Side-chain replacements in a minibinder against a stress-response A/B barrel protein

The target was a stress-response A/B barrel domain-containing protein from Dikarya.

Target sequence: MVVIHIVLFQFQSGLATEVVDQACKSVLALKHRCIHPHTGNPYIVSFRGGKDHSPENKQHGISHGFVAEFESLADRDYYVSQDPVHLGLGKELDPLVEKVLVVDLTGDVV

Starting binder sequence: HRFLRFIMRLFRRMRDEIRRLARRGRRRAAERLLLLAWLIYRRARERADDEDEEELWRFFRRLFREMIRIVEGQ

Modelled complex:
Amino acid sequence: MVVIHIVLFQFQSGLATEVVDQACKSVLALKHRCIHPHTGNPYIVSFRGGKDHSPENKQHGISHGFVAEFESLADRDYYVSQDPVHLGLGKELDPLVEKVLVVDLTGDVV
Amino acid sequence: HRFLRFIMRLFRRMRDEIRRLARRGRRRAAERLLLLAWLIYRRARERADDEDEEELWRFFRRLFREMIRIVEGQ
Repeated sequence: MVVIHIVLFQFQSGLATEVVDQACKSVLALKHRCIHPHTGNPYIVSFRGGKDHSPENKQHGISHGFVAEFESLADRDYYVSQDPVHLGLGKELDPLVEKVLVVDLTGDVV
Repeated sequence: HRFLRFIMRLFRRMRDEIRRLARRGRRRAAERLLLLAWLIYRRARERADDEDEEELWRFFRRLFREMIRIVEGQ
């Protein structure tokens, strides 16, 4: 069952554009850097994201959004709580972000 | 640990230089030092053992937020 992982960032105001760009590139790089411990292969199905440009004015401070896909709950659980690449990036990004919102869902299930 | 103390001292010097540049209206130069500080932190994290990494993280998150405020004019 595919798991959709949605992450919305509000970066701190005053960050140089170059810092935000590098942070975003690092997030997208997780797709190839995160390796499954049993297979030795990448396990994130897709990882997309970028800067908000919605005209509806409902961002509530969010500046960037990212969407990842996992093949299973087990892969998502490993990513969230154990993957050293993901956890390390979290600590690197912590000083840069004001707010993070995370929503996980299984597609087409209500 | 000697590496951790060296890195922390380097970050304090960078914050002081960011402050000097900001006071002189050199905002773009201060912003480049902000980027450099974050890149150095990323590299230093990779070299630190688990205990030093935790101490570095707590130190850097507080100091980097101060650097951001200085660049903003806080």

All structures and binding outcomes described here were computed predictions, not measurements.

1. Changing binder arginine 61 to tryptophan probably lowered predicted affinity below that of the starting design, the current lead. Arg61, on helix 3, had formed a salt bridge with target Asp94 and rested against Pro95. The mutant could not be placed reliably, perhaps because a bulky, neutral ring cannot replace that charge pair.

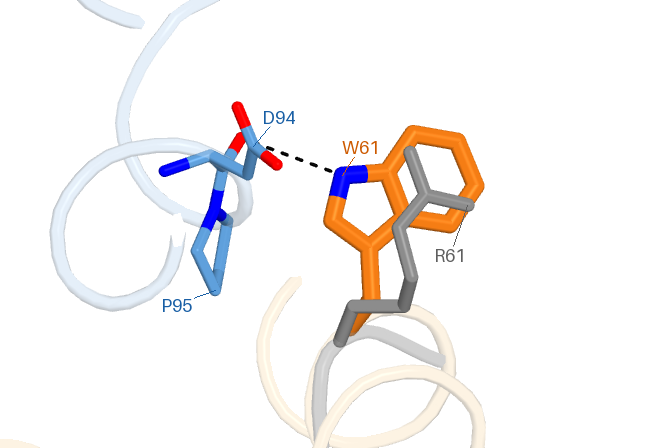
Arginine 61 to tryptophan, with the old side chain gray, the new one orange, and target Asp94 and Pro95 blue. Here and below, any dashes link polar atoms that lie close in one sampled model; the text follows the consensus of the predictions, so the two can differ.

2. Glutamate 31 to isoleucine with phenylalanine 64 to leucine was a predicted regression from the current lead. Binder Glu31 had touched target Ala16, while Phe64 had covered the target's nonpolar Leu15, Pro95 and Leu96. No dependable complex emerged, and neither replacement could be blamed alone.

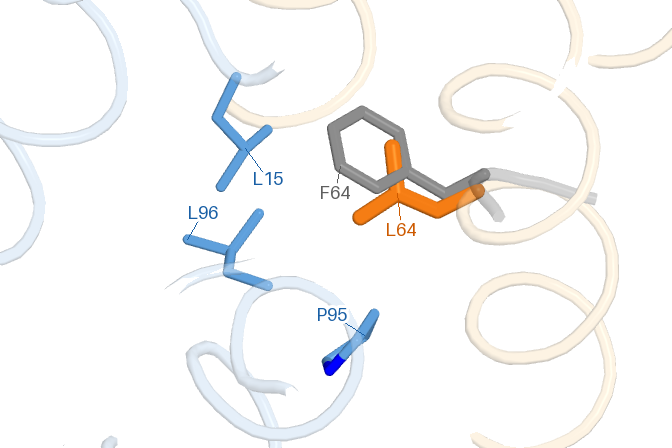
Phenylalanine 64 to leucine, beside target Leu15, Pro95 and Leu96.

3. For glutamate 31 to arginine with glutamate 72 to aspartate, predicted binding was flat. Position 31 traded target Ala16 for a glancing contact with Gly14, while position 72 moved its hydrogen bond from the Gly14 backbone to target Ser13. These exchanges may have balanced out, and neither replacement was kept.

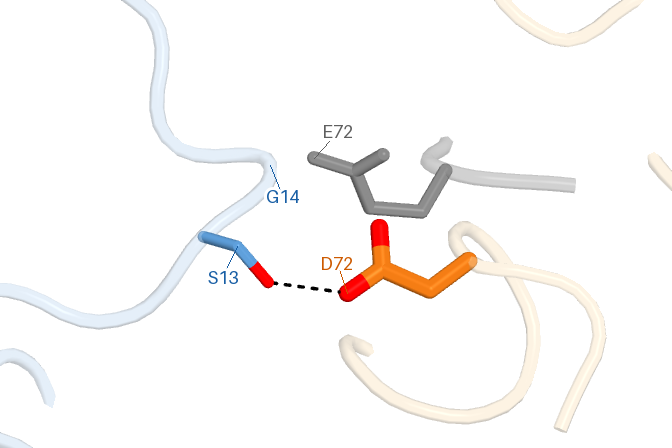
Glutamate 72 to aspartate, beside target Ser13 and Gly14.

4. With phenylalanine 64 to valine, modelled binding seemed weaker than for the current lead. The mutant's placement was uncertain, but in this setting valine may have been too small to cover target Leu15, Pro95 and Leu96 as the ring had.

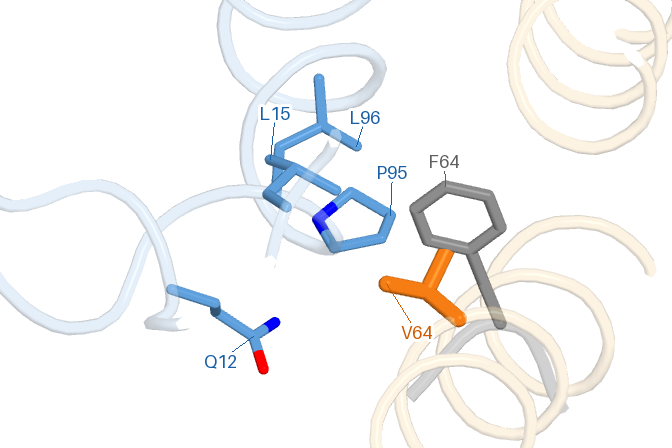
Phenylalanine 64 to valine, with target Gln12, Leu15, Pro95 and Leu96.

5. Leucine 35 to glutamine with tryptophan 57 to arginine probably reduced predicted affinity. Binder Leu35 had lain against target Glu18 and Val19, while Trp57 had touched target Lys91 and hydrogen-bonded to Asp94. Polar glutamine may have suited Val19 poorly, although the paired change and an unreliable structure left the cause open.

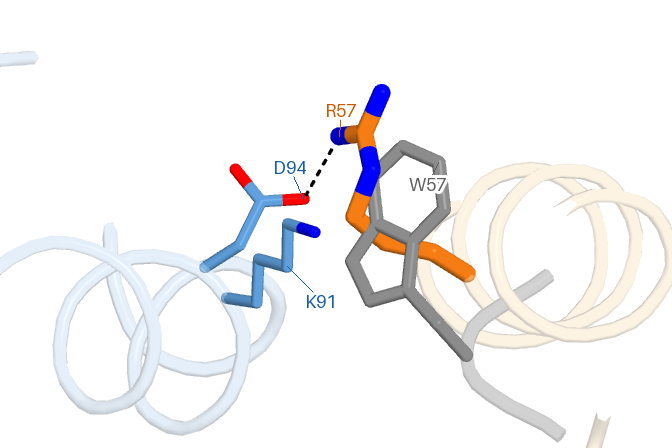
Tryptophan 57 to arginine, beside target Lys91 and Asp94.

6. Isoleucine 68 to tryptophan registered as a step back in computed binding. Ile68 had fitted against Gln12 and Leu15 in a target loop. No convincing arrangement was found for the mutant, possibly because the much larger indole crowded that loop.

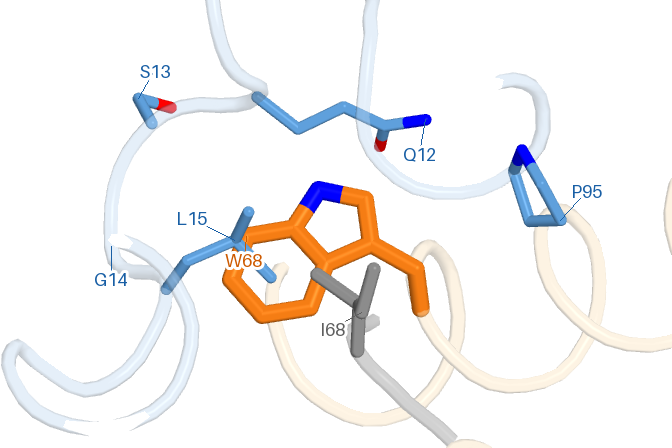
Isoleucine 68 to tryptophan, with target Gln12 through Leu15 and Pro95.

7. For leucine 35 to tyrosine with phenylalanine 64 to leucine, the prediction was weaker binding. The replacements altered two packing sites at once, one at target Glu18 and Val19 and the other at Leu15, Pro95 and Leu96. Without a trustworthy complex, a poorer fit at either remained plausible.

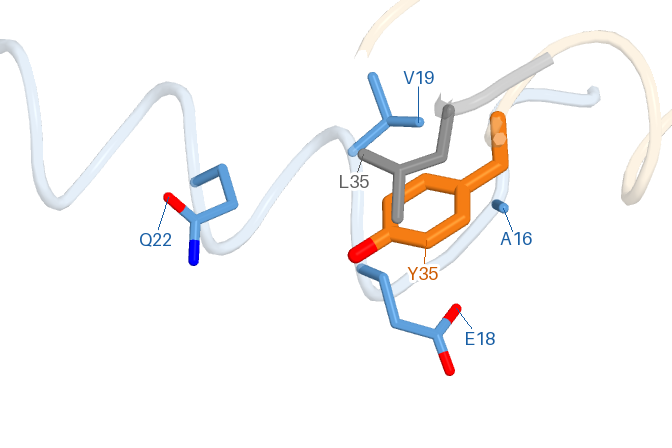
Leucine 35 to tyrosine, with target Ala16, Glu18, Val19 and Gln22.

8. With valine 71 to lysine, predicted binding appeared far weaker than for the current lead. Val71 had made no consistent target contact, and the mutant had no reliable placement, so contacts did not explain the loss. A long, charged side chain may have disturbed the binder's own packing or its approach to the target.

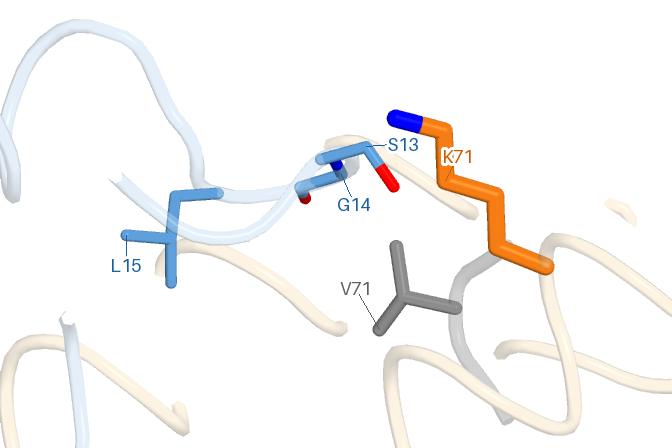
Valine 71 to lysine, laid onto the earlier design's pose beside target Ser13, Gly14 and Leu15.

9. Glutamate 54 to isoleucine with arginine 65 to lysine probably left predicted affinity level with the current lead. Position 54 lost its salt bridge to target Lys91, and position 65 exchanged a hydrogen bond to the target's Asp94 backbone for contact with Gln12. Neither old interaction seemed indispensable, but the mutant was not adopted.

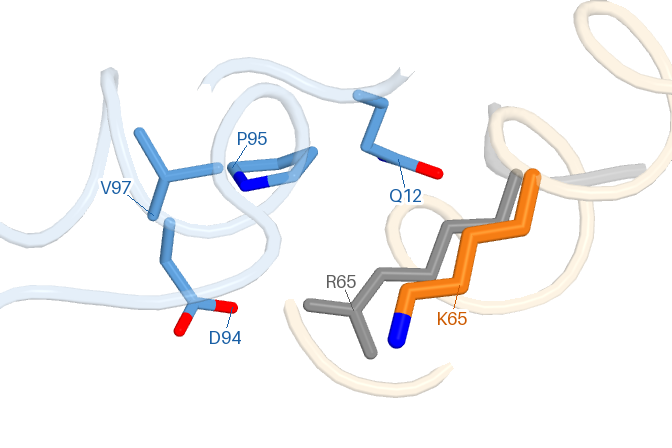
Arginine 65 to lysine, with target Gln12, Asp94, Pro95 and Val97.

10. Arginine 45 to glutamine with arginine 61 to tyrosine was a predicted setback. The arginines had formed salt bridges with target Glu92 and Asp94, respectively. The new contacts were uncertain, but the result echoed mutant 1, suggesting that an aromatic ring at position 61 was a poor substitute for positive charge.

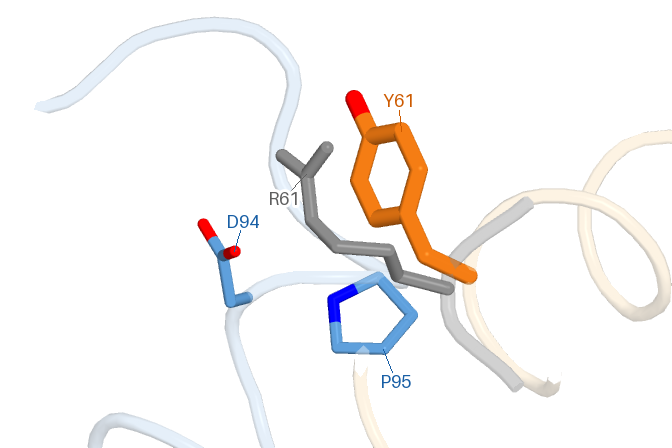
Arginine 61 to tyrosine, beside target Asp94 and Pro95.

11. For arginine 45 to valine, computed binding was unchanged. Arg45 had hydrogen-bonded to the target's Gly88 backbone and paired with Glu92, whereas valine found no lasting partner. New contacts from binder Trp38 to target Leu93 and binder Tyr41 to target Pro95 may have compensated. The current lead stayed.

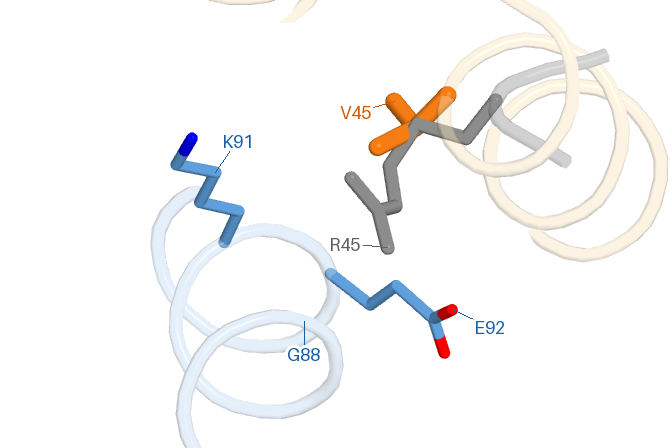
Arginine 45 to valine, with target Gly88, Lys91 and Glu92.

12. With tryptophan 38 to tyrosine and arginine 45 to serine, modelled binding seemed weaker. Trp38, on helix 2, had spanned target Val19, Gln22, Ala23 and Leu96 and hydrogen-bonded to the Glu92 backbone. The mutant gave no dependable complex. Since position 45 had tolerated valine, losing the broad indole was the likelier cause, though it was not tested alone.

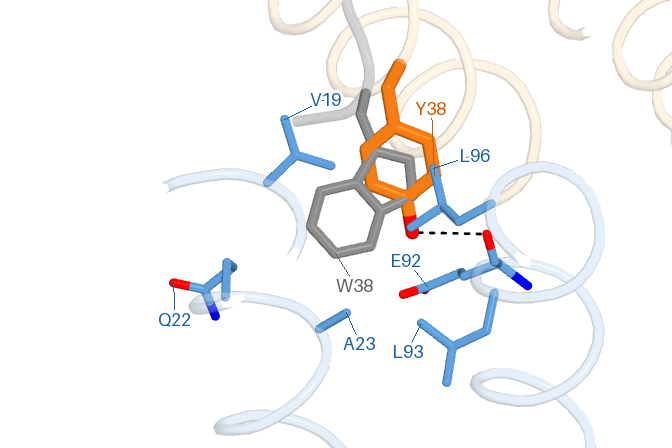
Tryptophan 38 to tyrosine, with target Val19, Gln22, Ala23, Glu92, Leu93 and Leu96.

13. Tryptophan 57 to arginine with arginine 61 to lysine probably raised predicted affinity above the current lead's. Arg57 formed a salt bridge with target Asp94 where tryptophan had offered a hydrogen bond, and Lys61 preserved the existing bridge and the contact with target Pro95. Two positive groups around one carboxylate plausibly helped, although Arg57 had not been enough alongside Gln35 in mutant 5. Both replacements were carried forward.

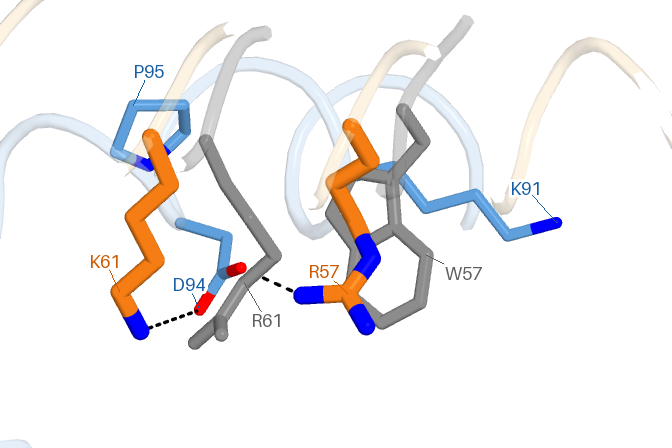
Tryptophan 57 to arginine and arginine 61 to lysine, with target Lys91, Asp94 and Pro95.

14. Leucine 35 to alanine marked a decline in predicted binding. In the current lead, Leu35 reached Glu18, Val19 and Gln22 on a target helix, whereas alanine only grazed Val19. A single methyl group was apparently too short to cover this surface.

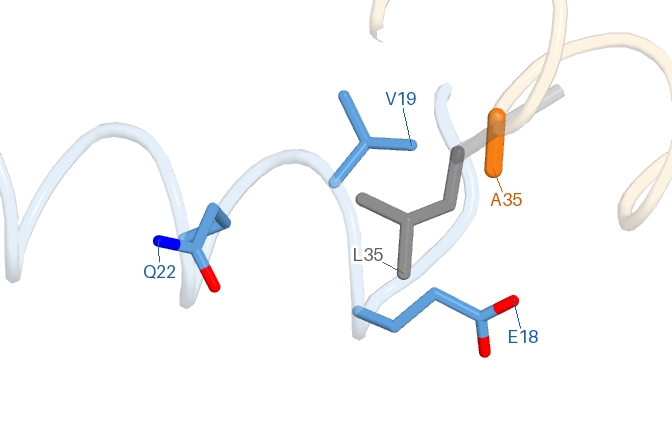
Leucine 35 to alanine, beside target Glu18, Val19 and Gln22.

15. For leucine 35 to phenylalanine with arginine 65 to tryptophan, computed binding was down. Phe35 retained leucine's partners. Position 65 lost the salt bridge it made with target Glu98 in the current lead, instead lying against Gln12 and Glu98 and hydrogen-bonding to the Pro95 backbone. Either the lost charge or the added bulk could have been responsible.

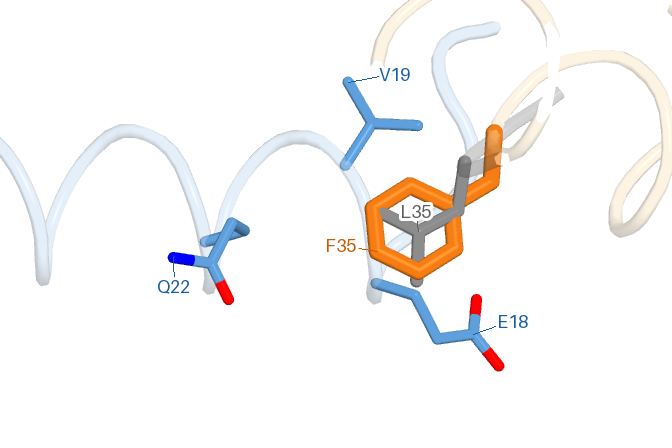
Leucine 35 to phenylalanine, beside target Glu18, Val19 and Gln22.

16. With isoleucine 70 to alanine, predicted binding seemed stronger than for the current lead. Neither side chain consistently touched the target, but binder Leu34 now met target Val19, and binder Phe64 regained target Pro95. Small, helix-favoring alanine may have helped indirectly by letting the binder's helices settle differently. The replacement was kept.

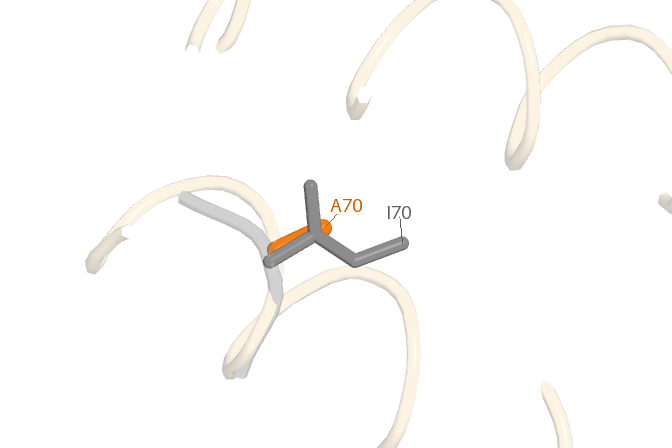
Isoleucine 70 to alanine, with no target residue near enough to draw.

17. Phenylalanine 60 to tyrosine probably sank predicted affinity far below the current lead's. Both rings rested on target Pro95, although elsewhere binder Leu34 lost target Val19 and binder Arg65 lost a hydrogen bond to target Gln12. These changes hardly explained so large a drop. The added hydroxyl may have been buried without a partner.

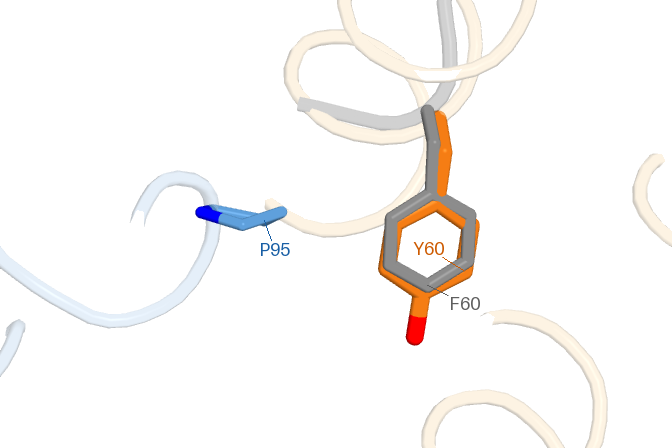
Phenylalanine 60 to tyrosine, beside target Pro95.

18. Arginine 42 to valine with phenylalanine 64 to valine was a predicted improvement on the current lead. Position 42 still touched target Glu92 but gave up that salt bridge and a hydrogen bond to target Ser26. Of the ring's former partners, Val64 kept only Leu96. Meanwhile, binder Arg57 reached target Lys91, and binder Lys61 gained a hydrogen bond to the target's Asp94 backbone. Because Val64 alone had fared worse in mutant 4, its effect presumably depended on Val42 or the intervening replacements. Both valines were kept.

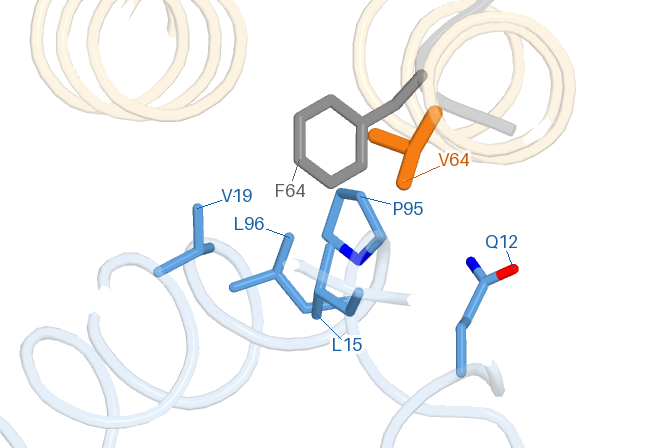
Phenylalanine 64 to valine, with target Gln12, Leu15, Val19, Pro95 and Leu96.

Mutant 18 was the best design overall, with a confidently modelled interface and far better predicted binding than the start. It carried arginine 42 to valine, tryptophan 57 to arginine, arginine 61 to lysine, phenylalanine 64 to valine and isoleucine 70 to alanine.

Final binder sequence: HRFLRFIMRLFRRMRDEIRRLARRGRRRAAERLLLLAWLIYVRARERADDEDEEELRRFFKRLVREMIRAVEGQ

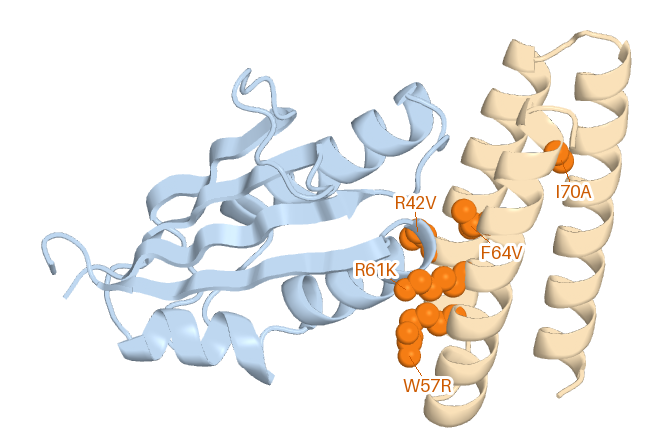
The final complex, with the target pale blue, the binder pale orange and side chains differing from the start as orange spheres.

The predictions favored a binder with a nonpolar center and positive charge beside it. On helix 2, this meant a medium-sized aliphatic Leu35 against target Glu18 and Val19, and a broad Trp38 across target Gln22, Ala23, Leu93 and Leu96. On helix 3, it meant Phe60 on target Pro95, a compact Ile68 against the target loop from Gln12 to Leu15, and basic residues at 57 and 61 paired with target Asp94. Alanine was preferred at binder position 70, while valine at 64 was favored only alongside Val42 in the later design. The salt bridges from binder positions 45 and 54 appeared dispensable.

The predictions weighed most heavily against tyrosine at binder position 60 and lysine at 71. They also disfavored aromatic rings at 61, tryptophan at 68 and trimming Leu35 to alanine.